User: The target is a YlxR domain-containing protein from Campylobacterales: MHKKTSNPTRMCINCKKRDFQKNLLRFQCSDKNVVQYSHNNGRSFYLCPECIKADHKKLLKTLSRQCKREIKLTDLEKIVYG

The starting antibody Fv, numbered sequentially along each chain, is: VH: QVQLQESGPGLVKPSETLSLTCTVSGGSISSSDYAWGWIRQPPGKGLEWIGSIDSSGRTYYNPSLKSRVTISVDTSKNQFSLKMNSMTAADTAVYYCARLRLHYNELLKEYFPLGFDYWGQGTLVTVSS VL: QSALTQPPSVSGAPGQRVAISCTGSSAYIDSGYFIHWYQQLPRTAPKLLIYGMSRRASGVPDRFSGSQSGTSASLVITGLQPEDEADYFCQSDDLKTGVHVFGTGTKVTVL

In silico complex, binder last:
């Protein structure tokens, strides 16, 4: 028996591991920054919680590739602390 | 404002257990915005983090000391404590208690430490026979 | 022991600029995200100076600034003053384990 949309899987763009969507953090790129996903603001991507706590140099490269612009450590500082 | 004060013996014999208490005033030890840590400094040397305890009671220890360290909290007295077993001369140091500020980031769903923002004045513990 | 290395000492004349490096293995700097800095005046407890890479704690003068790139962080003091003579420590956090590590410390001497 198939349950519609009950347990979709997605891939963390940083470590490439797959997990249920509910276990992943969901984001999008905006013209200015990396932000939480919103319905009207472009395609989304996922990160697992462990990648948030992992090597920030790899994370910055992954985010830069995804958002097609350089995401620097100073940008991440602003994301974390505002 | 918030103040931290260490208390306990200044002299400990080798192989005995050190017991220190930090009394917090001007703020609650129970807030999820903070964790509470012990840091030591041998005379003329650098700082070494010993361990911390968060508002949920979870403890975190320096791996090099973990086997002989216990940190606990007494919320009714607004205090947290350090016990360190099997003291040696190498453990002679000034012992500080300190508050670690935590920032929860909603986008990343993670706590980020903001450093140890308030420290006690420190207490010298000498290990001598 | 500490995995964050700082120069043992740096010196400068009043009004000059000094910089203090903090270098660690990737296991400490990469996993910690941001480096904090502390000032310790003689016979006193450490005081938080810079947190989260570049943010000054309350009451800290603008002449203190922090930055971080790669496996290294830096504290810069411009307009060096006699009261800046102190020990300075960097500190990292491991978000996975909750472990904190202090650097080896740097004595700043004002000539």
């Amino acid at each position: 028996m198939h349950k519609k949309t009950s347990n979709p899987t997605r891939m963390c763009i940083n470590c490439k591991k797959r997990d249920f969507q509910k276990n992943l953090l969901r984001f999008q790129c905006s013209d200015k920054n990396v932000v939480q996903y919103s319905h009207n603001n472009g395609r989304s991507f996922y990160l697992c919680p462990e990648c948030i706590k992992a090597d920030h140099k790899k994370l910055l490269k992954t985010l830069s590739r995804q958002c097609k612009r350089e995401i620097k450590l100073t940008d991440l500082e602003k994301i974390v602390y505002g | 404002q918030v103040q931290l004060q260490e208390s306990g013996p200044g002299l400990v014999k080798p192989s005995e257990t050190l017991s220190l208490t930090c009394t917090v005033s001007g703020g609650s030890i129970s807030s999820s915005d903070y964790a509470w840590g012990w840091i030591r400094q041998p005379p003329g040397k650098g700082l070494e983090w010993i361990g911390s305890i968060d508002s949920s009671g979870r403890t975190y220890y320096n791996p090099s000391l973990k086997s002989r360290v216990t940190i606990s909290v007494d919320t009714s007295k607004n205090q947290f404590s350090l016990k360190m077993n099997s003291m040696t001369a190498a453990d002679t140091a000034v012992y500080y208690c300190a508050r670690l500020r935590l920032h929860y980031n909603e986008l990343l769903k993670e706590y980020f430490p903001l450093g140890f923002d308030y420290w006690g004045q420190g207490t010298l513990v000498t290990v001598s026979s | 022991q500490s995995a964050l290395t700082q120069p043992p000492s740096v010196s400068g004349a009043p009004g000059q600029r000094v910089a203090i490096s903090c270098t660690g293995s990737s296991a400490y700097i990469d996993s910690g995200y941001f480096i904090h800095w502390y000032q310790q005046l003689p016979r006193t407890a450490p005081k938080l100076l810079i947190y989260g890479m570049s943010r000054r704690a309350s009451g800290v003068p603008d002449r203190f600034s922090g930055s971080q790139s790669g496996t290294s962080a830096s504290l810069v003091i411009t307009g060096l003053q006699p009261e800046d003579e102190a020990d300075y420590f960097c500190q990292s956090d491991d978000l996975k384990t909750g472990v904190h590590v202090f650097g080896t410390g740097t004595k700043v001497t004002v000539l």

Where do they meet?

Model: Mostly on the target's helices. Heavy-chain CDR-H3 reaches across target F27, I52, I79, V80 and Y81, while the light-chain loops cover target K53, H56 and the stretch from L73 to G82. Every structure and effect here is computed, not measured. Residues without a chain label belong to the target.

User: Is light-chain Y33F+K96H expected to enhance or reduce affinity?

Model: Expected to reduce it. Phenylalanine lacks the tyrosine hydroxyl and loses the hydrogen bond to the I52 backbone. Histidine bonds to E50 but gives up lysine's contact with A54. Either replacement could be responsible.

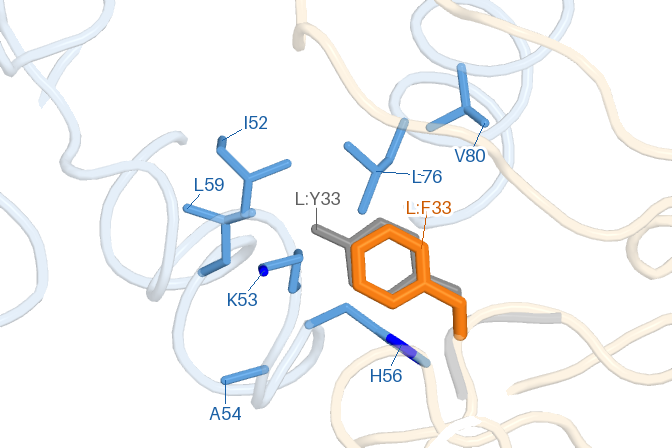
Light-chain Y33F near I52, H56 and L76, with the old side chain gray, the new one orange and target residues blue. These views use one predicted model apiece and draw its polar contacts as dashes; the text follows the consensus of the predictions, so the two can differ.

User: How would you rate heavy-chain L108K+E110T for binding?

Model: Very harmful, most likely. The leucine sits against F27, I52 and I79, and the glutamate against I52 and K53, but the mutant cannot be placed reliably. A charge in that greasy patch is a plausible cause, though the replacements come together.

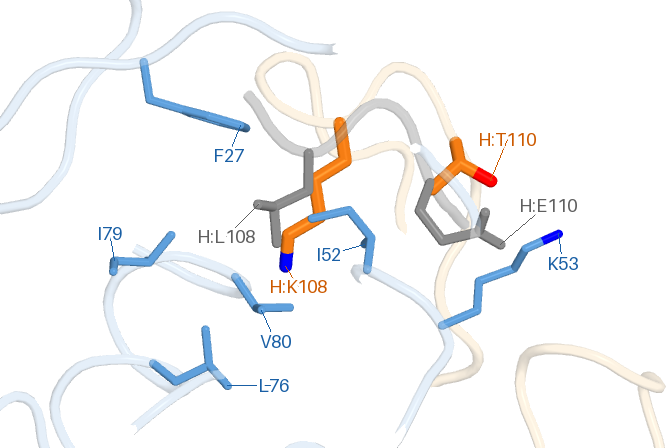
Heavy-chain L108K+E110T laid onto the earlier pose, near F27, I52, K53 and I79.

User: Does binding survive light-chain Y33M intact?

Model: No, it is predicted to weaken. Methionine keeps the packing with H56 and L76 but loses I52, hydrogen bond included. Hydrophobic contact alone seems insufficient here.

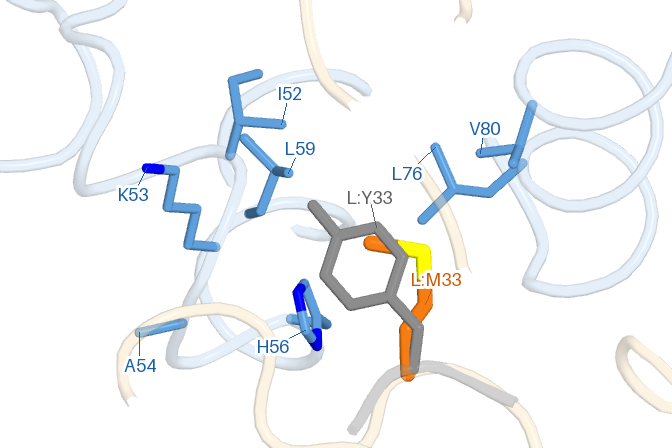
Light-chain Y33M near I52, H56 and L76.

User: Could heavy-chain H103N weaken the interaction?

Model: Unlikely; it should stay similar. Histidine bonds to the V80 backbone and leans on Y81, whereas asparagine only grazes V80. Those contacts appear dispensable.

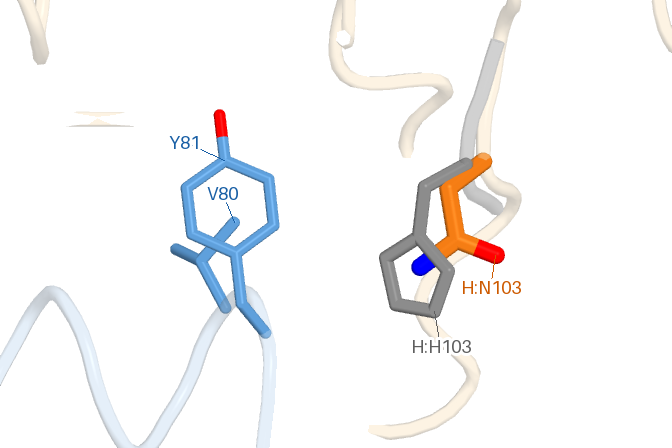
Heavy-chain H103N near V80 and Y81.

User: Which way is light-chain R55P expected to move affinity?

Model: Down, in the prediction. This CDR-L2 arginine forms a salt bridge with E77, rests on Y81 and bonds to the G82 backbone. Proline, short and uncharged, supplies none of that, and heavy-chain L108 also slips off F27 and I79.

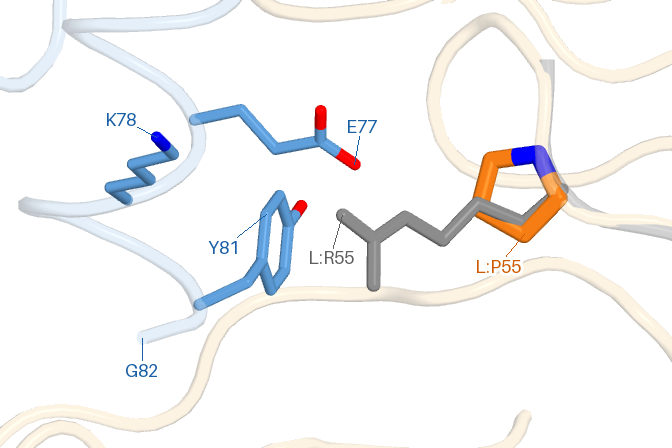
Light-chain R55P near E77, Y81 and G82.

User: Rate light-chain Y33Q as a change to binding.

Model: Neutral, most likely. Glutamine loses I52 and L76 but bonds to the K53 backbone and packs against K53 and H56. Since phenylalanine and methionine make no such bond, a hydrogen bond to this stretch of backbone may matter more than the ring.

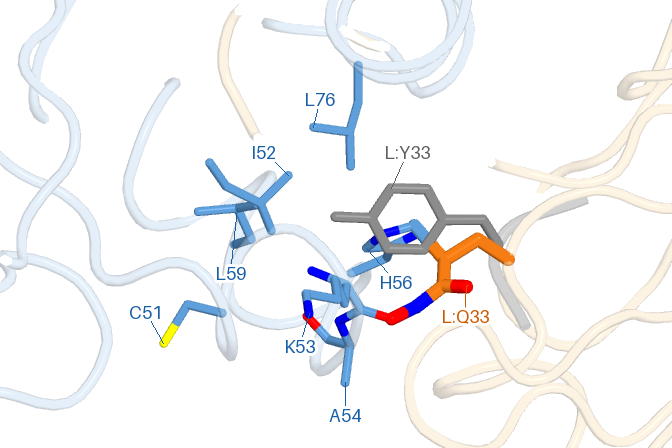
Light-chain Y33Q near I52, K53 and H56.

User: Does binding hold up with heavy-chain L108A plus light-chain F34I?

Model: No, it is predicted to weaken sharply, with no dependable pose. Both hydrophobic side chains shrink: the leucine that meets F27, I52 and I79, and the ring that meets L73, L76, E77, V80 and Y81. Losing both footholds may be too much.

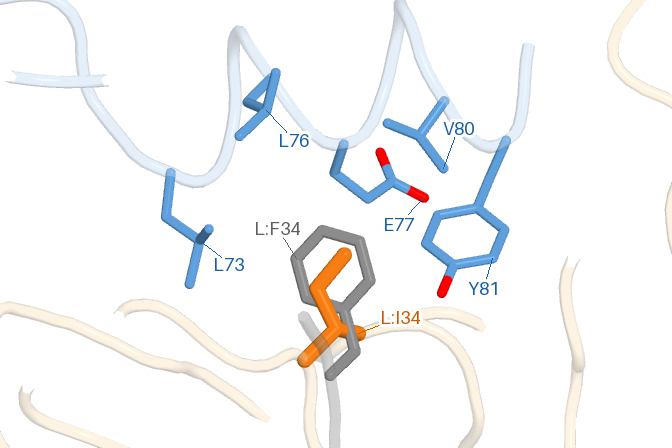
Light-chain F34I near L73, L76, V80 and Y81.

User: Could heavy-chain L107D plus light-chain R55K weaken the interaction?

Model: Yes, it likely does. Aspartate keeps Q36 but loses leucine's hydrophobic partners F27 and V35. Lysine stays on Y81 yet, despite its charge, misses arginine's E77 salt bridge and G82 bond. Both losses could contribute.

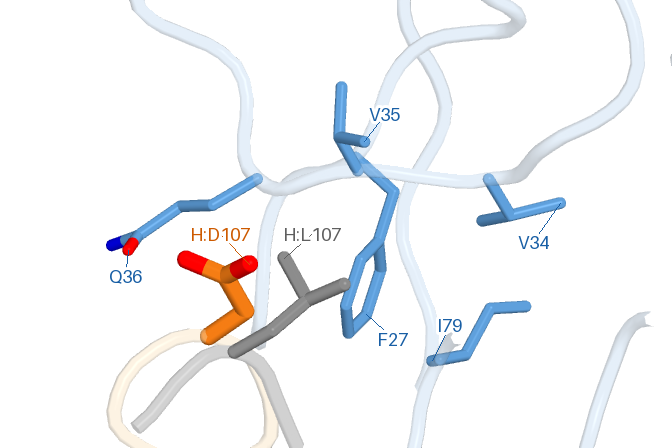
Heavy-chain L107D near F27, V35 and Q36.

User: Should heavy-chain L107F+L108G raise or lower affinity?

Model: It is expected to lower it. Phenylalanine retains only Q36, and glycine, with no side chain, gives up F27, I52 and I79. Extra bulk at one position apparently cannot cover for the gap next door.

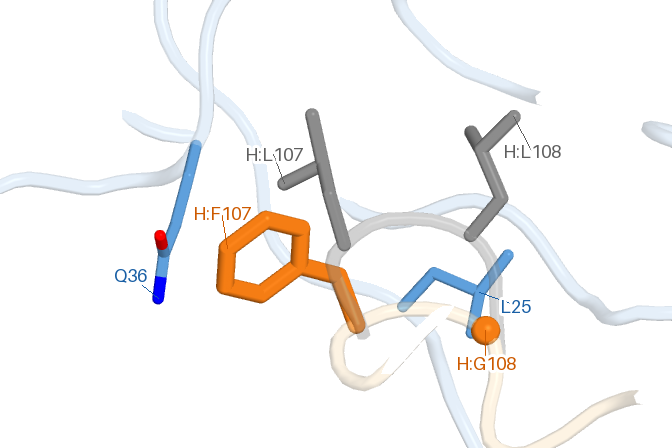
Heavy-chain L107F+L108G near L25 and Q36, with the old binder laid onto the new pose.

User: How does heavy-chain E110S rate?

Model: Neutral, most likely. Glutamate lies against I52 and K53, while serine just brushes K53. That tolerance points toward heavy-chain L108K as the trouble in the earlier pair, though threonine is never tried alone.

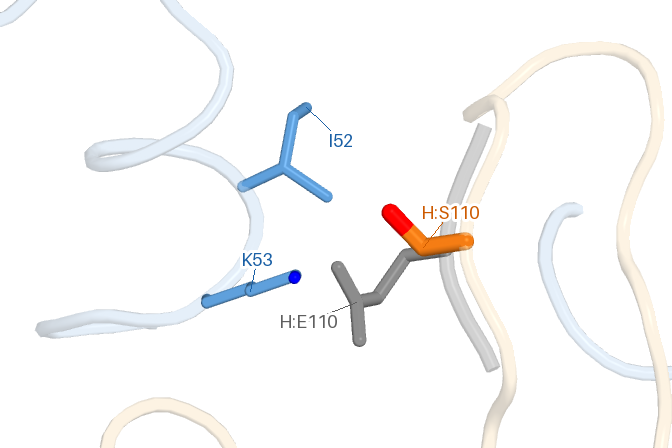
Heavy-chain E110S near I52 and K53.

User: Does binding come through light-chain F34P intact?

Model: No, the modelled binding weakens. Proline keeps Y81 but cannot reach L73, L76, E77 or V80. This helical face seems to need the broad ring, and proline may also distort the loop.

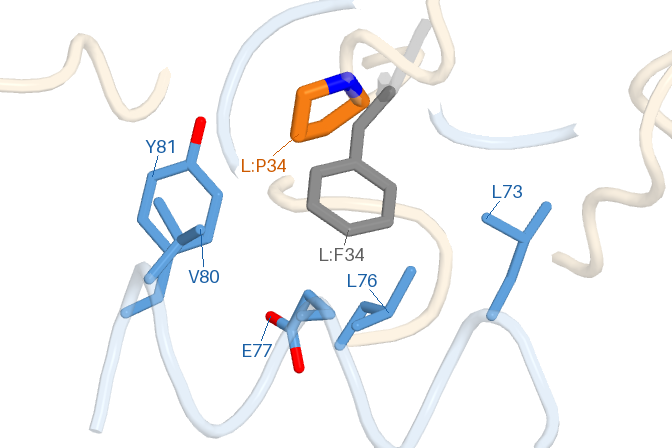
Light-chain F34P near L73, L76, V80 and Y81.

User: Could heavy-chain L107M plus light-chain K96S weaken the interaction?

Model: Unlikely; it should strengthen it. Methionine keeps leucine's contacts with F27, V35 and Q36 and extends to V34 and I79. Serine trades lysine's packing on K53 and A54 for a bond to the K53 backbone, and removes a positive charge beside that target lysine. Either could help, and both enter the working design.

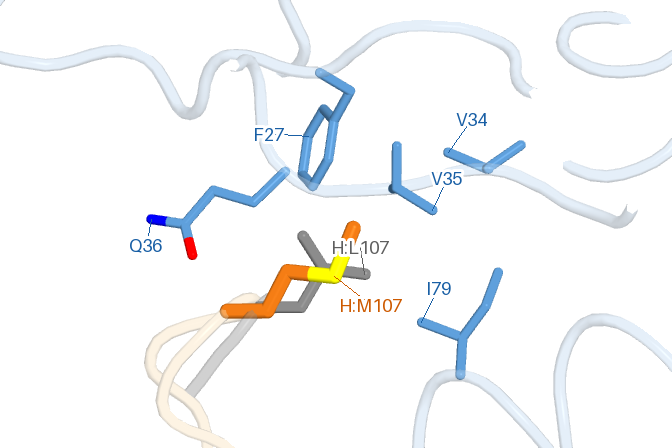
Heavy-chain L107M near F27, V34, V35, Q36 and I79.

User: Is heavy-chain L108W plus light-chain Y33F expected to enhance or reduce affinity?

Model: Expected to reduce it, relative to the updated working design. Tryptophan leaves F27 but adds L59, L76 and V80, while phenylalanine loses the I52 backbone bond along with H56, L76 and V80. The tryptophan may be displacing its neighbor, but its own effect is not isolated.

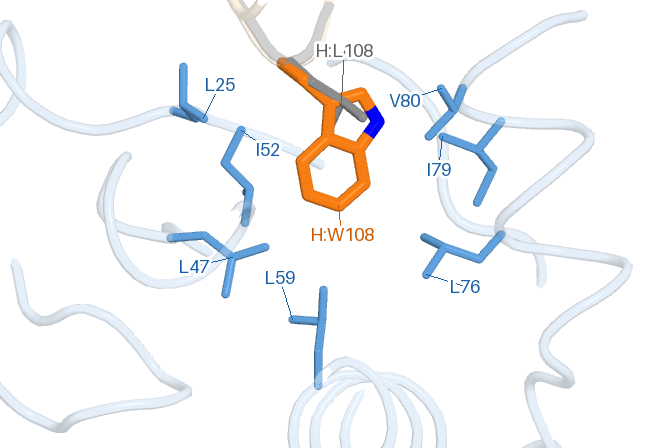
Heavy-chain L108W near I52, L59, L76, I79 and V80.

User: Rate heavy-chain L108M for binding.

Model: Beneficial, most likely, and it joins the working design. Methionine keeps I52 and exchanges F27 and I79 for L25, P49 and K53; its flexible, unbranched chain may fit this surface better. Heavy-chain E110 gains a salt bridge with K53, but several poorer mutants show that too, so it is a doubtful explanation.

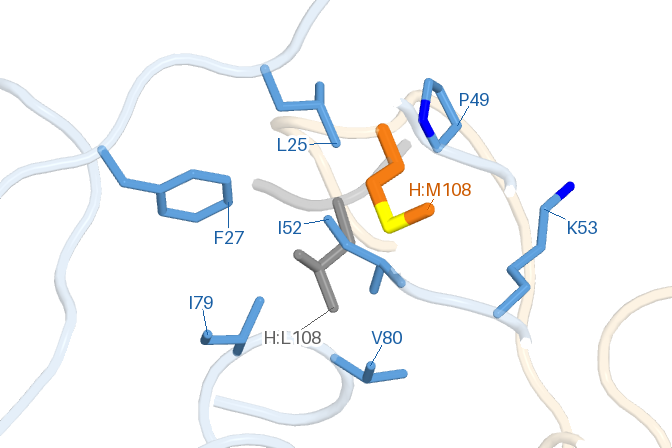
Heavy-chain L108M near L25, P49, I52 and K53.

User: Does binding survive light-chain F34D+D93Y?

Model: No, a large drop is predicted. Aspartate bonds to Y81 but abandons the ring's other partners and brings a negative charge near E77. Light-chain position 93 makes no lasting target contact before or after, so suspicion falls on the lost ring, although an indirect effect remains possible.

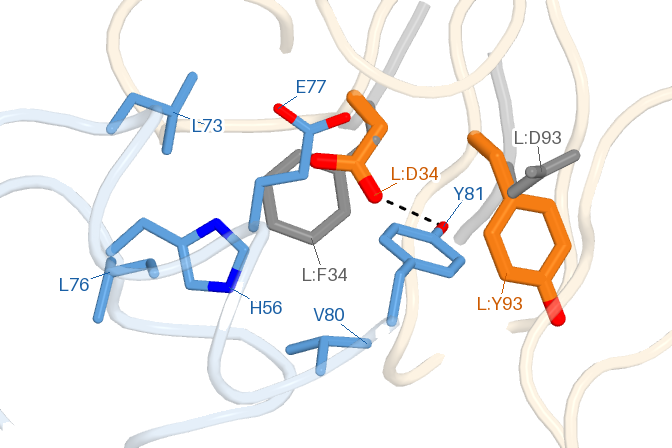
Light-chain F34D+D93Y, with target L73, L76, E77, V80 and Y81.

User: Could light-chain G52R+M53W weaken the interaction?

Model: Unlikely; it should stay similar, so the working design stands. Where glycine hardly reaches E77, arginine forms a salt bridge and also bonds to the Y81 backbone. Tryptophan keeps methionine's L73 and E77 contacts but loses T74, and heavy-chain P113 loses its bond to Y81. Gains and losses may cancel.

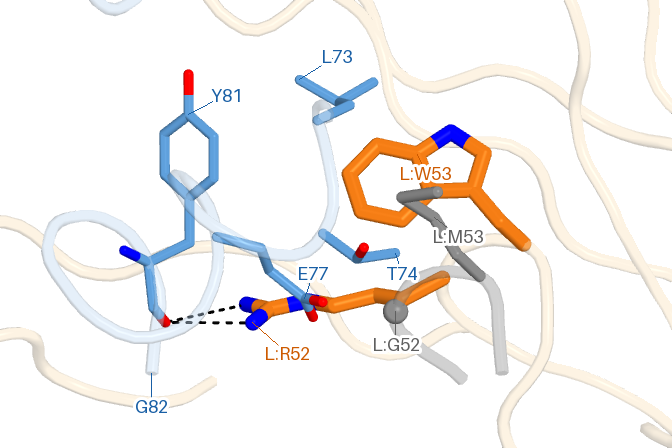
Light-chain G52R+M53W near L73, T74, E77 and Y81.

User: What is light-chain L95R expected to do to affinity?

Model: Reduce it greatly, by the prediction. This CDR-L3 leucine packs against K53, whereas arginine finds no stable partner. Repulsion from the target lysine is plausible, but the small contact loss hardly explains so large an effect.

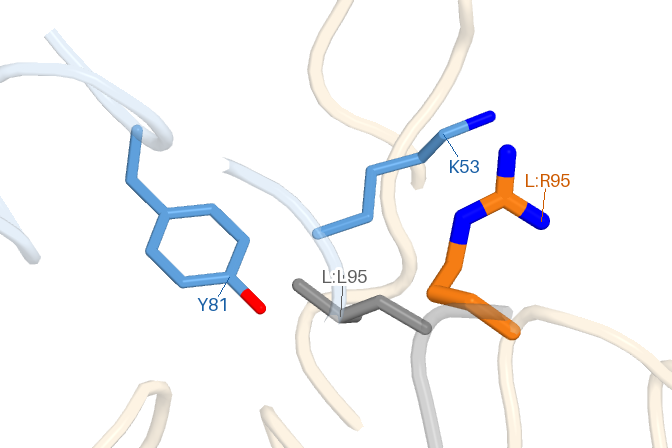
Light-chain L95R, with target K53 and Y81.

User: Which design comes out best overall?

Model: The one carrying heavy-chain L107M+L108M and light-chain K96S. It is predicted to bind far better than the start, with moderate confidence in its interface: VH: QVQLQESGPGLVKPSETLSLTCTVSGGSISSSDYAWGWIRQPPGKGLEWIGSIDSSGRTYYNPSLKSRVTISVDTSKNQFSLKMNSMTAADTAVYYCARLRLHYNEMMKEYFPLGFDYWGQGTLVTVSS VL: QSALTQPPSVSGAPGQRVAISCTGSSAYIDSGYFIHWYQQLPRTAPKLLIYGMSRRASGVPDRFSGSQSGTSASLVITGLQPEDEADYFCQSDDLSTGVHVFGTGTKVTVL

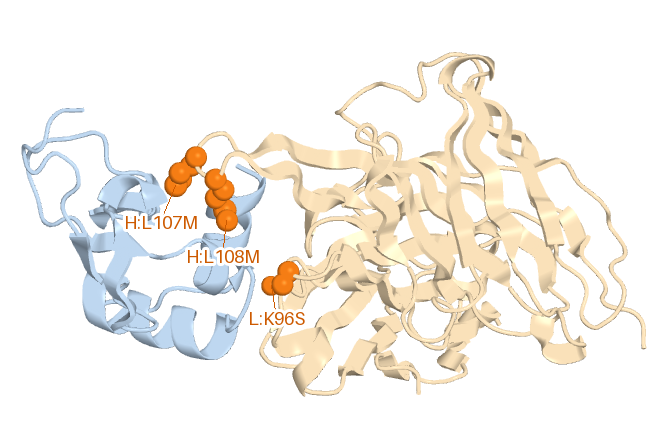
The final complex, with the target pale blue, the binder pale orange and the changed side chains as orange spheres.

User: What does this target want from a binder?

Model: The predictions favor flexible hydrophobic side chains at heavy-chain 107 and 108, where methionines cover L25, F27, P49 and I52. They favor phenylalanine at light-chain 34 against the helix from L73 to Y81, arginine at light-chain 55 for E77 and G82, and leucine at light-chain 95 beside K53. Serine suits light-chain 96, though it is only tried in a pair.

At light-chain 33, tyrosine or glutamine fares best, perhaps through backbone hydrogen bonding, although the final model shows the tyrosine touching only L73. Heavy-chain 103 and 110 tolerate smaller polar residues.

The predictions argue against shrinking light-chain F34, replacing light-chain R55 or putting arginine at light-chain 95. On evidence from paired replacements, they also disfavor charged or tiny side chains in the hydrophobic patch under heavy-chain 107 and 108.